A leucine, set between a proline and a glycine in a loop, is the landmark of this site on ferrous iron uptake system protein A from Flavobacteriales. The binder is an antibody Fv, numbered sequentially along each chain. Every structure here is a computer prediction, and every outcome is calculated from the predicted interface rather than measured.

The target, possibly one domain of the protein: MTLTVNKMKRGEKYLIKEVNTEMLPIKLLELGCLPGNEIKLVEIAPLGDPFYLIINDIHLAIRKEMGQYIEIEPCKSTTNE

The starting Fv, which serves as the first lead: VH: QVQLQQSGAELVRPGTSVKISCKASGYTFTDHFMGWVKQRPGHGLEWIGDIYTELGYTNYNEKFKGKATLTADTSSSTAYMQLSSLTSEDSAVYFCATFVDSNLYWGQGTTLTVSS VL: DIQMTQSSSSFSVSLGDRTTITCKASEDVDGDLAWFQQKPGNAPRLLISGASSLQTGVPSRFSGSGSGKDYTLSITSLQTEDVATYYCQQSKSTPTTFGGGTKLEIK

Here is the predicted structure of the unmutated complex.
């Protein structure tokens, strides 16, 4: 089961694992929507779309249709800090 | 306590514009989206759009682009929706809504009647 | 746009009975499905998100199930306060869309 941004819950943090560069706007890639960067879901609009995210300290809102192209994985090392 | 207080009912003529307000209290207005929904008998519920109040980011249902304009005044914790070029199709109840602390809160609704 | 169909516009139900309300999407919504309750003169109330996740404060007699295109809201042991119109809503694809509603009445 591929875990994407669309399945995040409010307040959760993950690492970006893979992105579909053919489907995402180049501007999102330039803002840091790339593998290895931390992503946090800050807030969801009242009816479930769009999502307000923080990616490497950049604040942005994206529609759920874009979030399906951003694969995520659990943050590593949180237990050894 | 979270409360959304909408402006009162409007009776207007076709071709005019109206601005509906949604005043928020009981939470940090700038930390959340404000959403807007249209409800008509026979047409159900329709999502209009959302605004992230701190930054003014808007997302519209394509059907309402050109019809609805969403704004927010952070100094008064009030969101606004302006509807332009009104027709009888715009007669409806309009709700604002926000999601705060895992709960969805709604305004009481504003009835708009467009009558020739 | 994804069309949400609630095939029954109304039901008459006895107090204490179990009832189900169905919702069919025109495309797979992958569980991004919510149920709302609305009483006359009031705003909608979110009952269930993610097809099956009960909102805080909603009685456990409400439950949701389904996958793909087909979803169900169940109410066990119907109470007088459950008389309302129920809407489904998909949030899989923009624009988010609602079903036409199903009204529950007491017979």
């Amino acid at each position: 089961m591929t875990l994407t941004v669309n399945k995040m819950k409010r307040g959760e943090k993950y690492l970006i694992k893979e992105v579909n560069t053919e489907m995402l706007p180049i501007k999102l890639l330039e803002l840091g929507c790339l593998p290895g960067n931390e992503i946090k879901l800050v807030e969801i609009a009242p009816l479930g779309d769009p999502f307000y995210l923080i990616i490497n300290d950049i604040h942005l809102a994206i529609r759920k249709e874009m979030g399906q192209y951003i694969e995520i994985e659990p943050c590593k090392s949180t237990t050894n800090e | 306590q979270v409360q959304l207080q909408q402006s009162g009912a409007e009776l207007v003529r076709p071709g005019t514009s109206v601005k509906i307000s949604c005043k928020a209290s009981g939470y940090t207005f700038t930390d959340h989206f404000m959403g807007w929904v249209k409800q008509r008998p026979g047409h159900g519920l329709e999502w209009i759009g959302d605004i992230y109040t701190e930054l003014g980011y808007t997302n519209y249902n394509e059907k309402f682009k050109g019809k609805a304009t969403l704004t927010a005044d952070t100094s008064s914790s009030t969101a606004y929706m302006q509807l332009s070029s009104l027709t009888s199709e715009d007669s409806a109840v309009y709700f604002c809504a926000t999601f705060v602390d895992s709960n969805l809160y709604w305004g009481q609704g504003t009835t708009l009647t467009v009558s020739s | 746009d994804i069309q949400m169909t609630q095939s029954s516009s109304s039901f008459s139900v006895s107090l204490g009975d179990r009832t189900t309300i169905t919702c069919k999407a025109s495309e797979d919504v992958d569980g991004d499905l919510a149920w709302f309750q609305q009483k006359p003169g009031n705003a909608p109330r979110l009952l269930i998100s993610g097809a099956s996740s009960l909102q805080t404060g909603v009685p456990s007699r409400f439950s949701g199930s389904g996958s793909g295109k087909d979803y169900t809201l169940s109410i066990t042991s119907l109470q007088t306060e459950d008389v309302a119109t129920y809407y489904c809503q998909q949030s899989k694809s923009t624009p988010t869309t609602f079903g036409g509603g199903t009204k529950l009445e007491i017979k």

## Variant 1: heavy CDR2

Problem: Heavy Asp50 rests against target Ala45, and heavy Tyr52 against target Tyr52. What follows from heavy p.Asp50Ser and p.Tyr52Arg?

Solution: The pair is predicted to impair binding, and the start remains the lead. No reliable pose emerges. Losing the contact between aromatic rings may matter, as may replacing a negative charge with a nearby positive one.

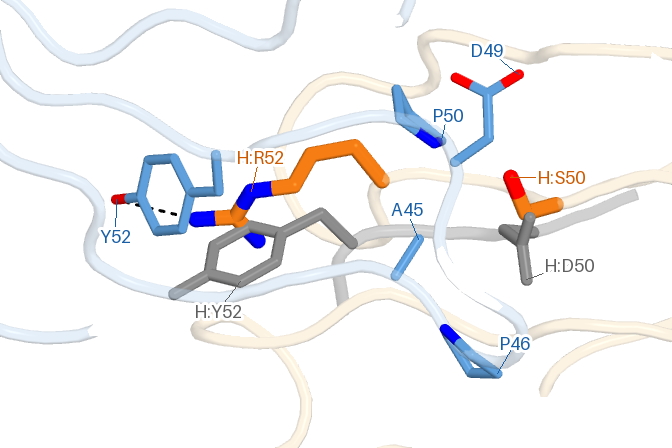
Heavy p.Asp50Ser and p.Tyr52Arg near target Ala45, Pro50 and Tyr52, with old side chains gray, new ones orange and target residues blue. The close-ups each come from a single predicted structure, whose polar contacts are dashed; the text goes by what most predictions agree on, which may be fewer bonds.

## Variant 2: heavy CDR1 and CDR2

Problem: Heavy Phe33 lies against target Ile44, Ala45, Pro50 and Tyr52, and heavy Asn59 meets the same proline. How do heavy p.Phe33Met and p.Asn59Leu fare?

Solution: The modelled interface deteriorates, and both are dropped. The pose is uncertain, but flexible methionine may cover this nonpolar patch less well than a flat ring.

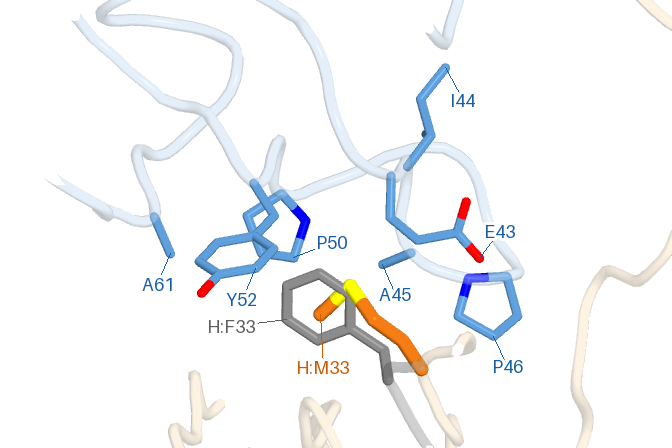
Heavy p.Phe33Met beside target Ile44, Ala45, Pro50 and Tyr52.

## Variant 3: heavy CDR2 and CDR3

Problem: Heavy Leu55 has no consistent target contact, while heavy Phe99 grazes target Glu43, Ile44 and Pro46. What do heavy p.Leu55Asp and p.Phe99Arg do?

Solution: They are predicted to improve binding, and both enter the current lead. Heavy Asp55 hydrogen-bonds to target Tyr52, while heavy Arg99 lies against target Pro46 and bonds to its backbone. Elsewhere, heavy Tyr57 meets target Ala61 and heavy Asp101 forms a salt bridge with target Arg10. Putting two underused positions to work probably helps, though their shares are unknown.

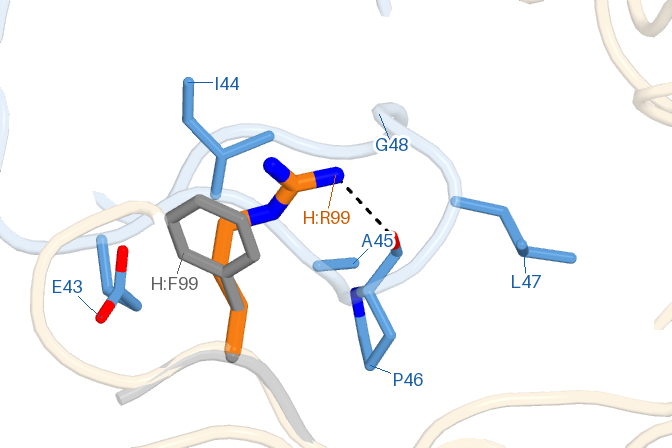
Heavy p.Phe99Arg beside target Glu43, Ile44, Ala45 and Pro46.

## Variant 4: both chains

Problem: Heavy Tyr52 contacts target Tyr52, and light Asp30 forms a salt bridge with target Lys7. Light Ser91 sits against target Gly48 and hydrogen-bonds to target Lys64 through side chain and backbone. What comes of heavy p.Tyr52Asn with light p.Asp30Asn and p.Ser91Gly?

Solution: The modelled interface deteriorates sharply, so the current lead stands. The Fv cannot be placed with confidence. A ring, a charge and a hydroxyl disappear together, and any could be responsible.

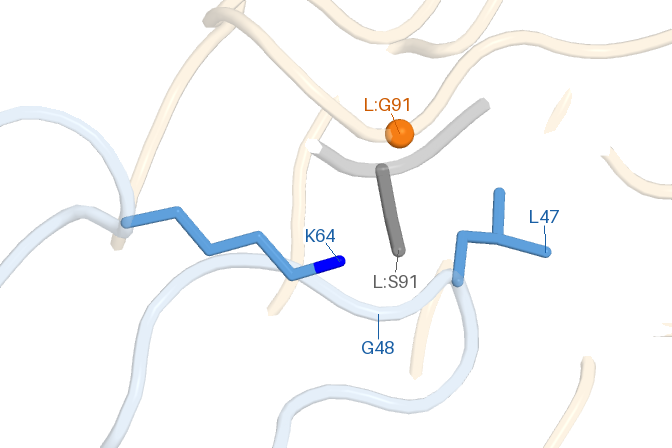
Light p.Ser91Gly near target Leu47, Gly48 and Lys64.

## Variant 5: light CDR3

Problem: Light Ser91 holds target Lys64, which light Lys92 only brushes. What happens with light p.Ser91Asn and p.Lys92Glu?

Solution: This variant is predicted to impair binding greatly and is set aside. Light Asn91 bonds to the backbone of target Leu47 and Gly48, and light Glu92 pairs with target Lys7. Yet only the backbone of position 91 still bonds to target Lys64, suggesting that the new contacts cannot replace serine's hydroxyl.

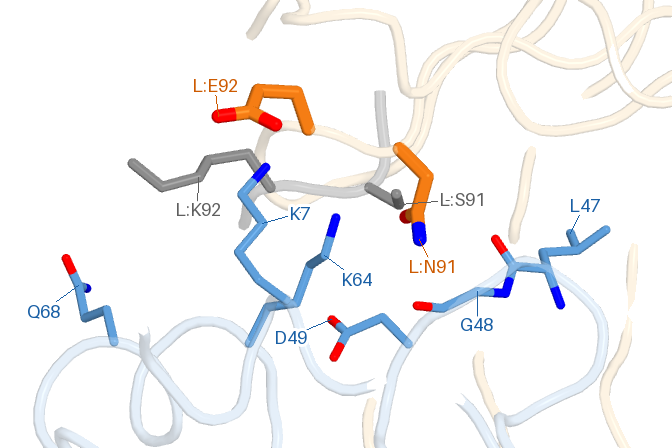
Light p.Ser91Asn and p.Lys92Glu among target Lys7, Leu47, Gly48 and Lys64.

## Variant 6: heavy CDR2 and light CDR3

Problem: Heavy Asp55 hydrogen-bonds to target Tyr52, and light Lys92 skims target Lys64. What is the effect of heavy p.Asp55Asn and light p.Lys92Arg?

Solution: Predicted binding is essentially unchanged, and neither is kept. Heavy Asn55 preserves the hydrogen bond, so a charge seems unnecessary there. Light Arg92 makes only glancing contact with target Asn6, Glu65 and Gln68.

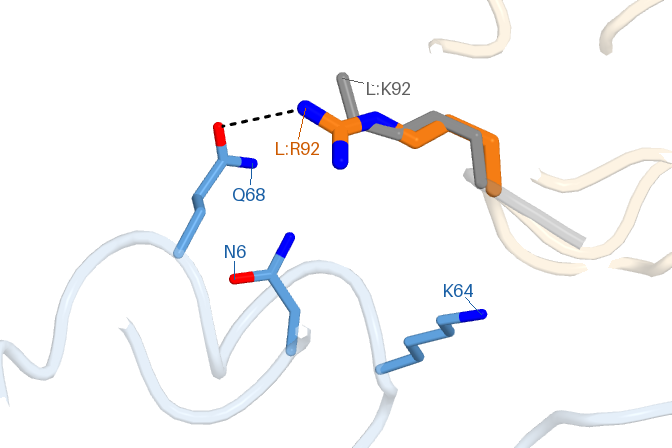
Light p.Lys92Arg near target Asn6, Lys64 and Gln68.

## Variant 7: both CDR3 loops

Problem: Heavy Arg99 bonds to the backbone of target Pro46, and light Gln89 to that of target Leu47. How does the Fv respond to heavy p.Arg99Asn and light p.Gln89Lys?

Solution: The modelled interface deteriorates severely, and the current lead stays. With no dependable pose, reasons are tentative: asparagine may be too short to reach, and lysine may bury a charge beside the target's leucine.

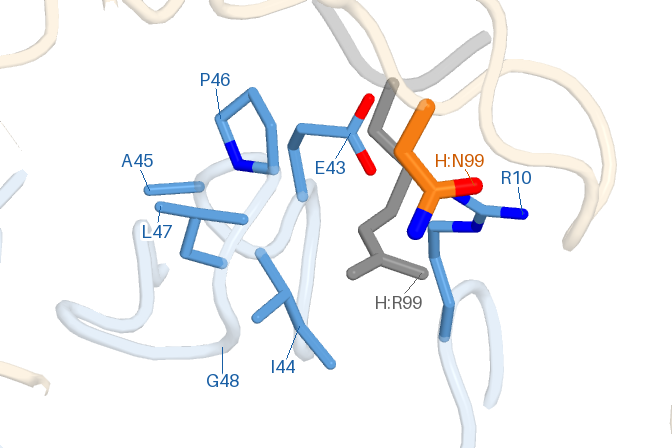
Heavy p.Arg99Asn near target Ala45, Pro46 and Leu47.

## Variant 8: positions 55 and 91

Problem: Heavy Asp55 and light Ser91 hydrogen-bond to target Tyr52 and Lys64, respectively. Where do heavy p.Asp55Pro and light p.Ser91Ala lead?

Solution: Together they are predicted to impair binding and go no further. Heavy Pro55 just grazes target Tyr52, as light Ala91 does target Leu47 and Lys64. Neither side chain can hydrogen-bond, which likely explains the loss.

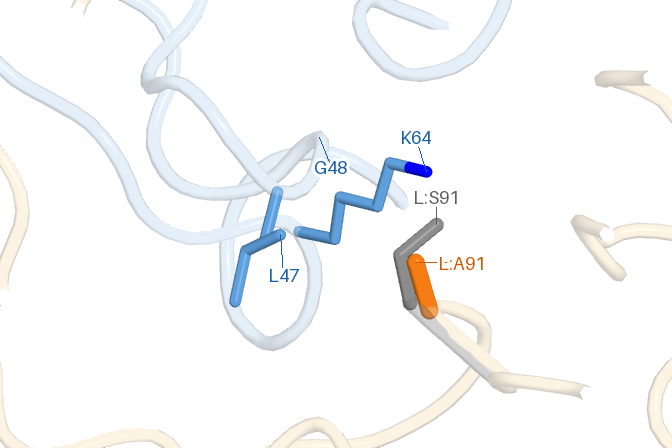
Light p.Ser91Ala beside target Leu47, Gly48 and Lys64.

## Variant 9: positions 52 and 96

Problem: Heavy Tyr52 leans on target Tyr52, and light Thr96 on target Leu47. What do heavy p.Tyr52Trp and light p.Thr96Gln bring?

Solution: The modelled interface improves greatly, making this the current lead. Heavy Trp52 spans target Val42, Glu43 and Tyr52. Light Gln96 keeps the leucine contact and bonds to the backbone of target Asp49. Heavy His32 now meets target Glu43, and heavy Arg99 adds a bond to the backbone of target Ala45. Broader packing or the added bonds could account for the gain.

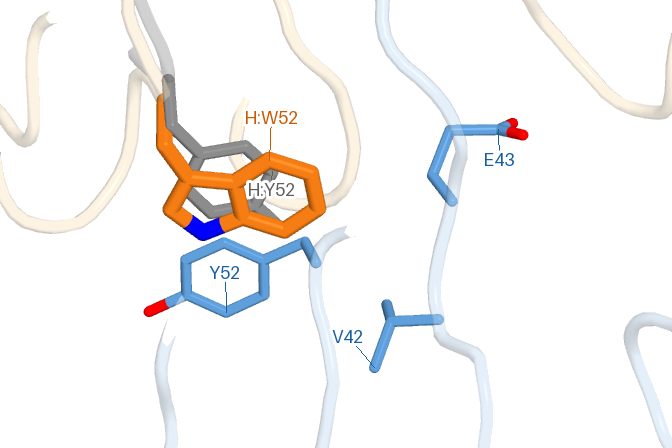
Heavy p.Tyr52Trp beside target Val42, Glu43 and Tyr52.

## Variant 10: the same positions

Problem: Heavy Trp52 covers target Val42, Glu43 and Tyr52, while light Gln96 engages target Leu47 and Asp49. What about heavy p.Trp52Phe with light p.Gln96Thr?

Solution: The modelled interface holds about level, and the current lead is retained. Heavy Phe52 still reaches target Val42 and Tyr52, while light Thr96 loses the backbone bond. This variant differs from the previous lead only at heavy 52, so that position probably drives the earlier gain, perhaps by reaching the valine.

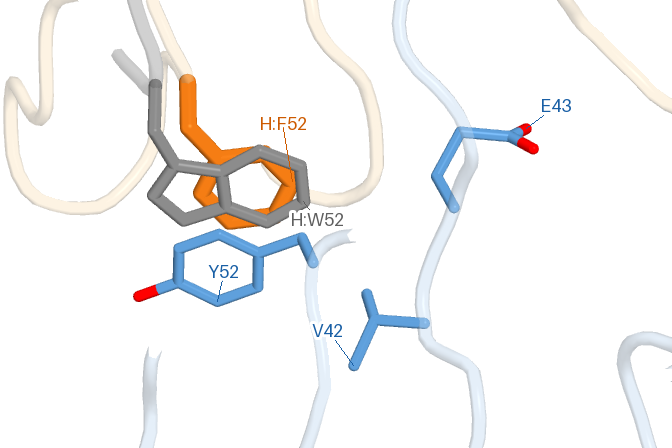
Heavy p.Trp52Phe beside target Val42, Glu43 and Tyr52.

## Variant 11: all heavy CDRs

Problem: Heavy Asp31 brushes target Val42 and Glu43, heavy Thr53 has no steady partner, and heavy Leu104 contacts target Pro46. How do heavy p.Asp31Glu, p.Thr53Asn and p.Leu104Ile fare?

Solution: The trio is predicted to improve binding and joins the current lead. Each new residue touches much what its predecessor did, so the contacts leave this gain unexplained.

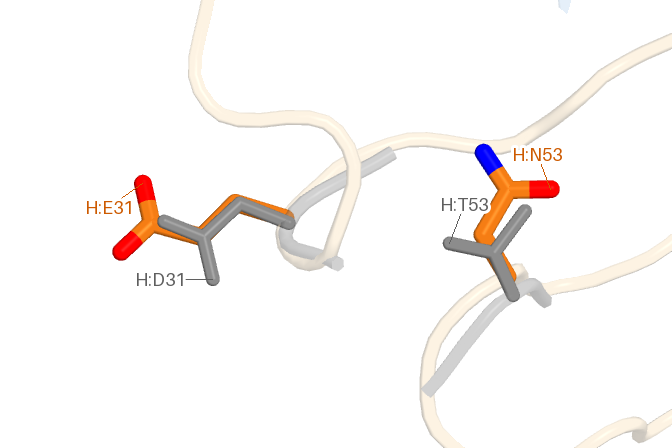
Heavy p.Asp31Glu and p.Thr53Asn, with no target residue close enough to draw.

## Variant 12: three CDR loops

Problem: Heavy Tyr57 contacts target Ala61, and heavy Ala97 target Pro46. Light Gln89 both touches target Leu47 and bonds to its backbone. What results from heavy p.Tyr57Leu and p.Ala97Tyr with light p.Gln89Ile?

Solution: The modelled interface deteriorates markedly, and none is adopted. No trustworthy pose is found. Tyrosine may crowd the target's proline, and isoleucine cannot supply glutamine's hydrogen bond.

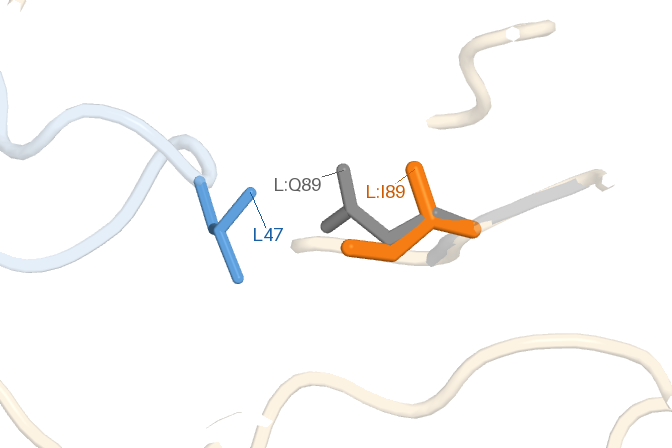
Light p.Gln89Ile near target Leu47, with the variant laid onto the earlier design's pose.

## Variant 13: positions 31, 99 and 89

Problem: Heavy Glu31 grazes target Val42 and Glu43. Heavy Arg99 lies along target Glu43, Ile44 and Pro46, bonding to the backbone of target Ala45 and Pro46; light Gln89 bonds to that of target Leu47. What follows from heavy p.Glu31His and p.Arg99Ile with light p.Gln89Met?

Solution: They are predicted to impair binding substantially, leaving the current lead in place. Heavy His31 skims target Glu43. Heavy Ile99 and light Met89 still touch target Pro46 and Leu47, respectively, but without hydrogen bonds. Although light Gln96 picks up a bond to the leucine's backbone, nonpolar contact appears a poor substitute.

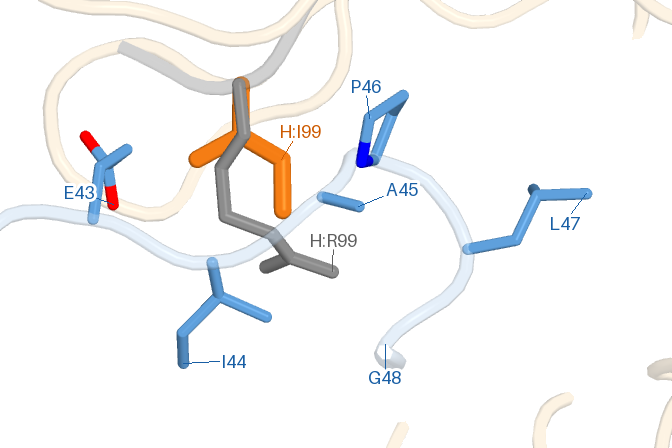
Heavy p.Arg99Ile beside target Glu43, Ile44, Ala45 and Pro46.

## Variant 14: positions 52 and 98

Problem: Heavy Trp52 spans target Val42, Glu43 and Tyr52, whereas heavy Thr98 hardly meets target Pro46. What do heavy p.Trp52Ile and p.Thr98Phe do?

Solution: The modelled interface deteriorates, and both are discarded. Heavy Ile52 retains only target Tyr52, and heavy Phe98 stays marginal. Despite new contacts from heavy Phe33 and Asp101, heavy His32, Asp55 and Arg99 each lose a hydrogen bond. Losing the reach to target Val42 is a plausible cause.

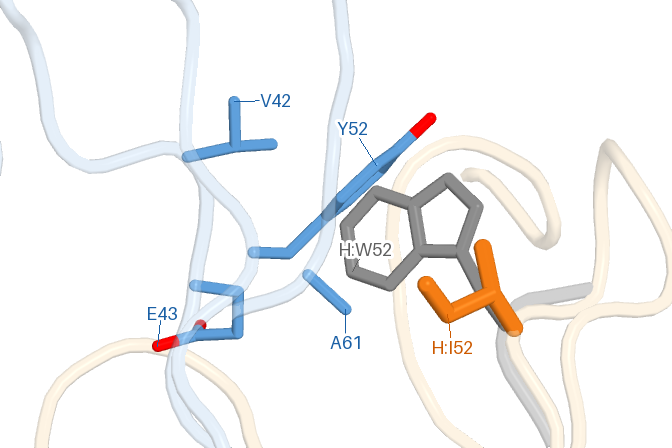
Heavy p.Trp52Ile near target Val42, Glu43 and Tyr52.

## Variant 15: positions 33 and 57

Problem: Heavy Phe33 covers target Ile44, Ala45, Pro50 and Tyr52, and heavy Tyr57 touches target Ala61. What is the effect of heavy p.Phe33Trp and p.Tyr57Met?

Solution: Predicted binding stays about the same, as does the current lead. Heavy Trp33 adds target Glu43, including a backbone hydrogen bond, and Ala61. Heavy Met57 meets target Tyr52, Leu60 and Ala61. Why the extra contacts bring no gain is unclear.

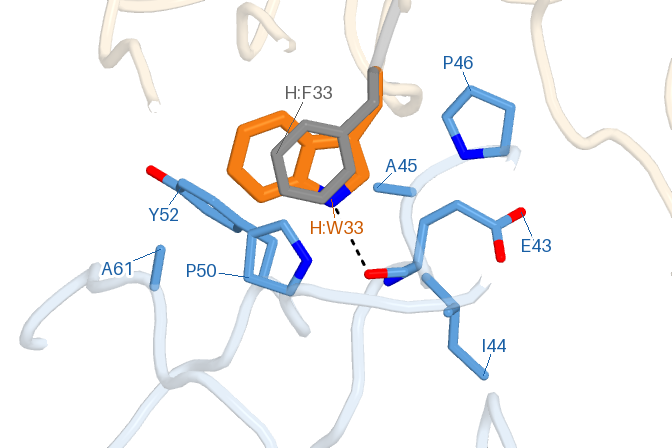
Heavy p.Phe33Trp among target Glu43, Ile44, Ala45, Pro50, Tyr52 and Ala61.

## What the target wants

The best design is variant 11, whose confidently modelled interface is greatly improved over the start. It carries heavy p.Asp31Glu, p.Tyr52Trp, p.Thr53Asn, p.Leu55Asp, p.Phe99Arg and p.Leu104Ile, plus light p.Thr96Gln.

Its sequence: VH: QVQLQQSGAELVRPGTSVKISCKASGYTFTEHFMGWVKQRPGHGLEWIGDIWNEDGYTNYNEKFKGKATLTADTSSSTAYMQLSSLTSEDSAVYFCATRVDSNIYWGQGTTLTVSS VL: DIQMTQSSSSFSVSLGDRTTITCKASEDVDGDLAWFQQKPGNAPRLLISGASSLQTGVPSRFSGSGSGKDYTLSITSLQTEDVATYYCQQSKSTPQTFGGGTKLEIK

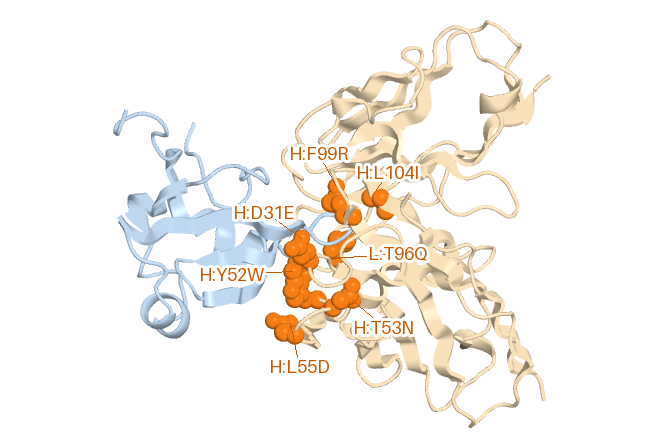
The final complex, target pale blue and binder pale orange, with side chains that differ from the start as orange spheres.

The predictions favor a binder that encloses the target loop from Ala45 to Pro50 and hydrogen-bonds to its backbone. Heavy Trp47 and light Phe98 pack around target Leu47, while heavy Arg99 and light Gln89 supply long, polar side chains. Target Lys64 is held by small, hydroxyl-bearing light Ser91 and acidic light Asp32, and target Arg10 by heavy Asp101.

Around target Tyr52, the predictions favor phenylalanine or tryptophan at heavy 33 and 52, the latter position reaching target Val42, and aspartate or asparagine at heavy 55.

They disfavor removing those rings or replacing heavy Arg99, light Gln89 or light Ser91, although each such change is tested only alongside other mutations. Extra contacts alone do not guarantee better predicted binding.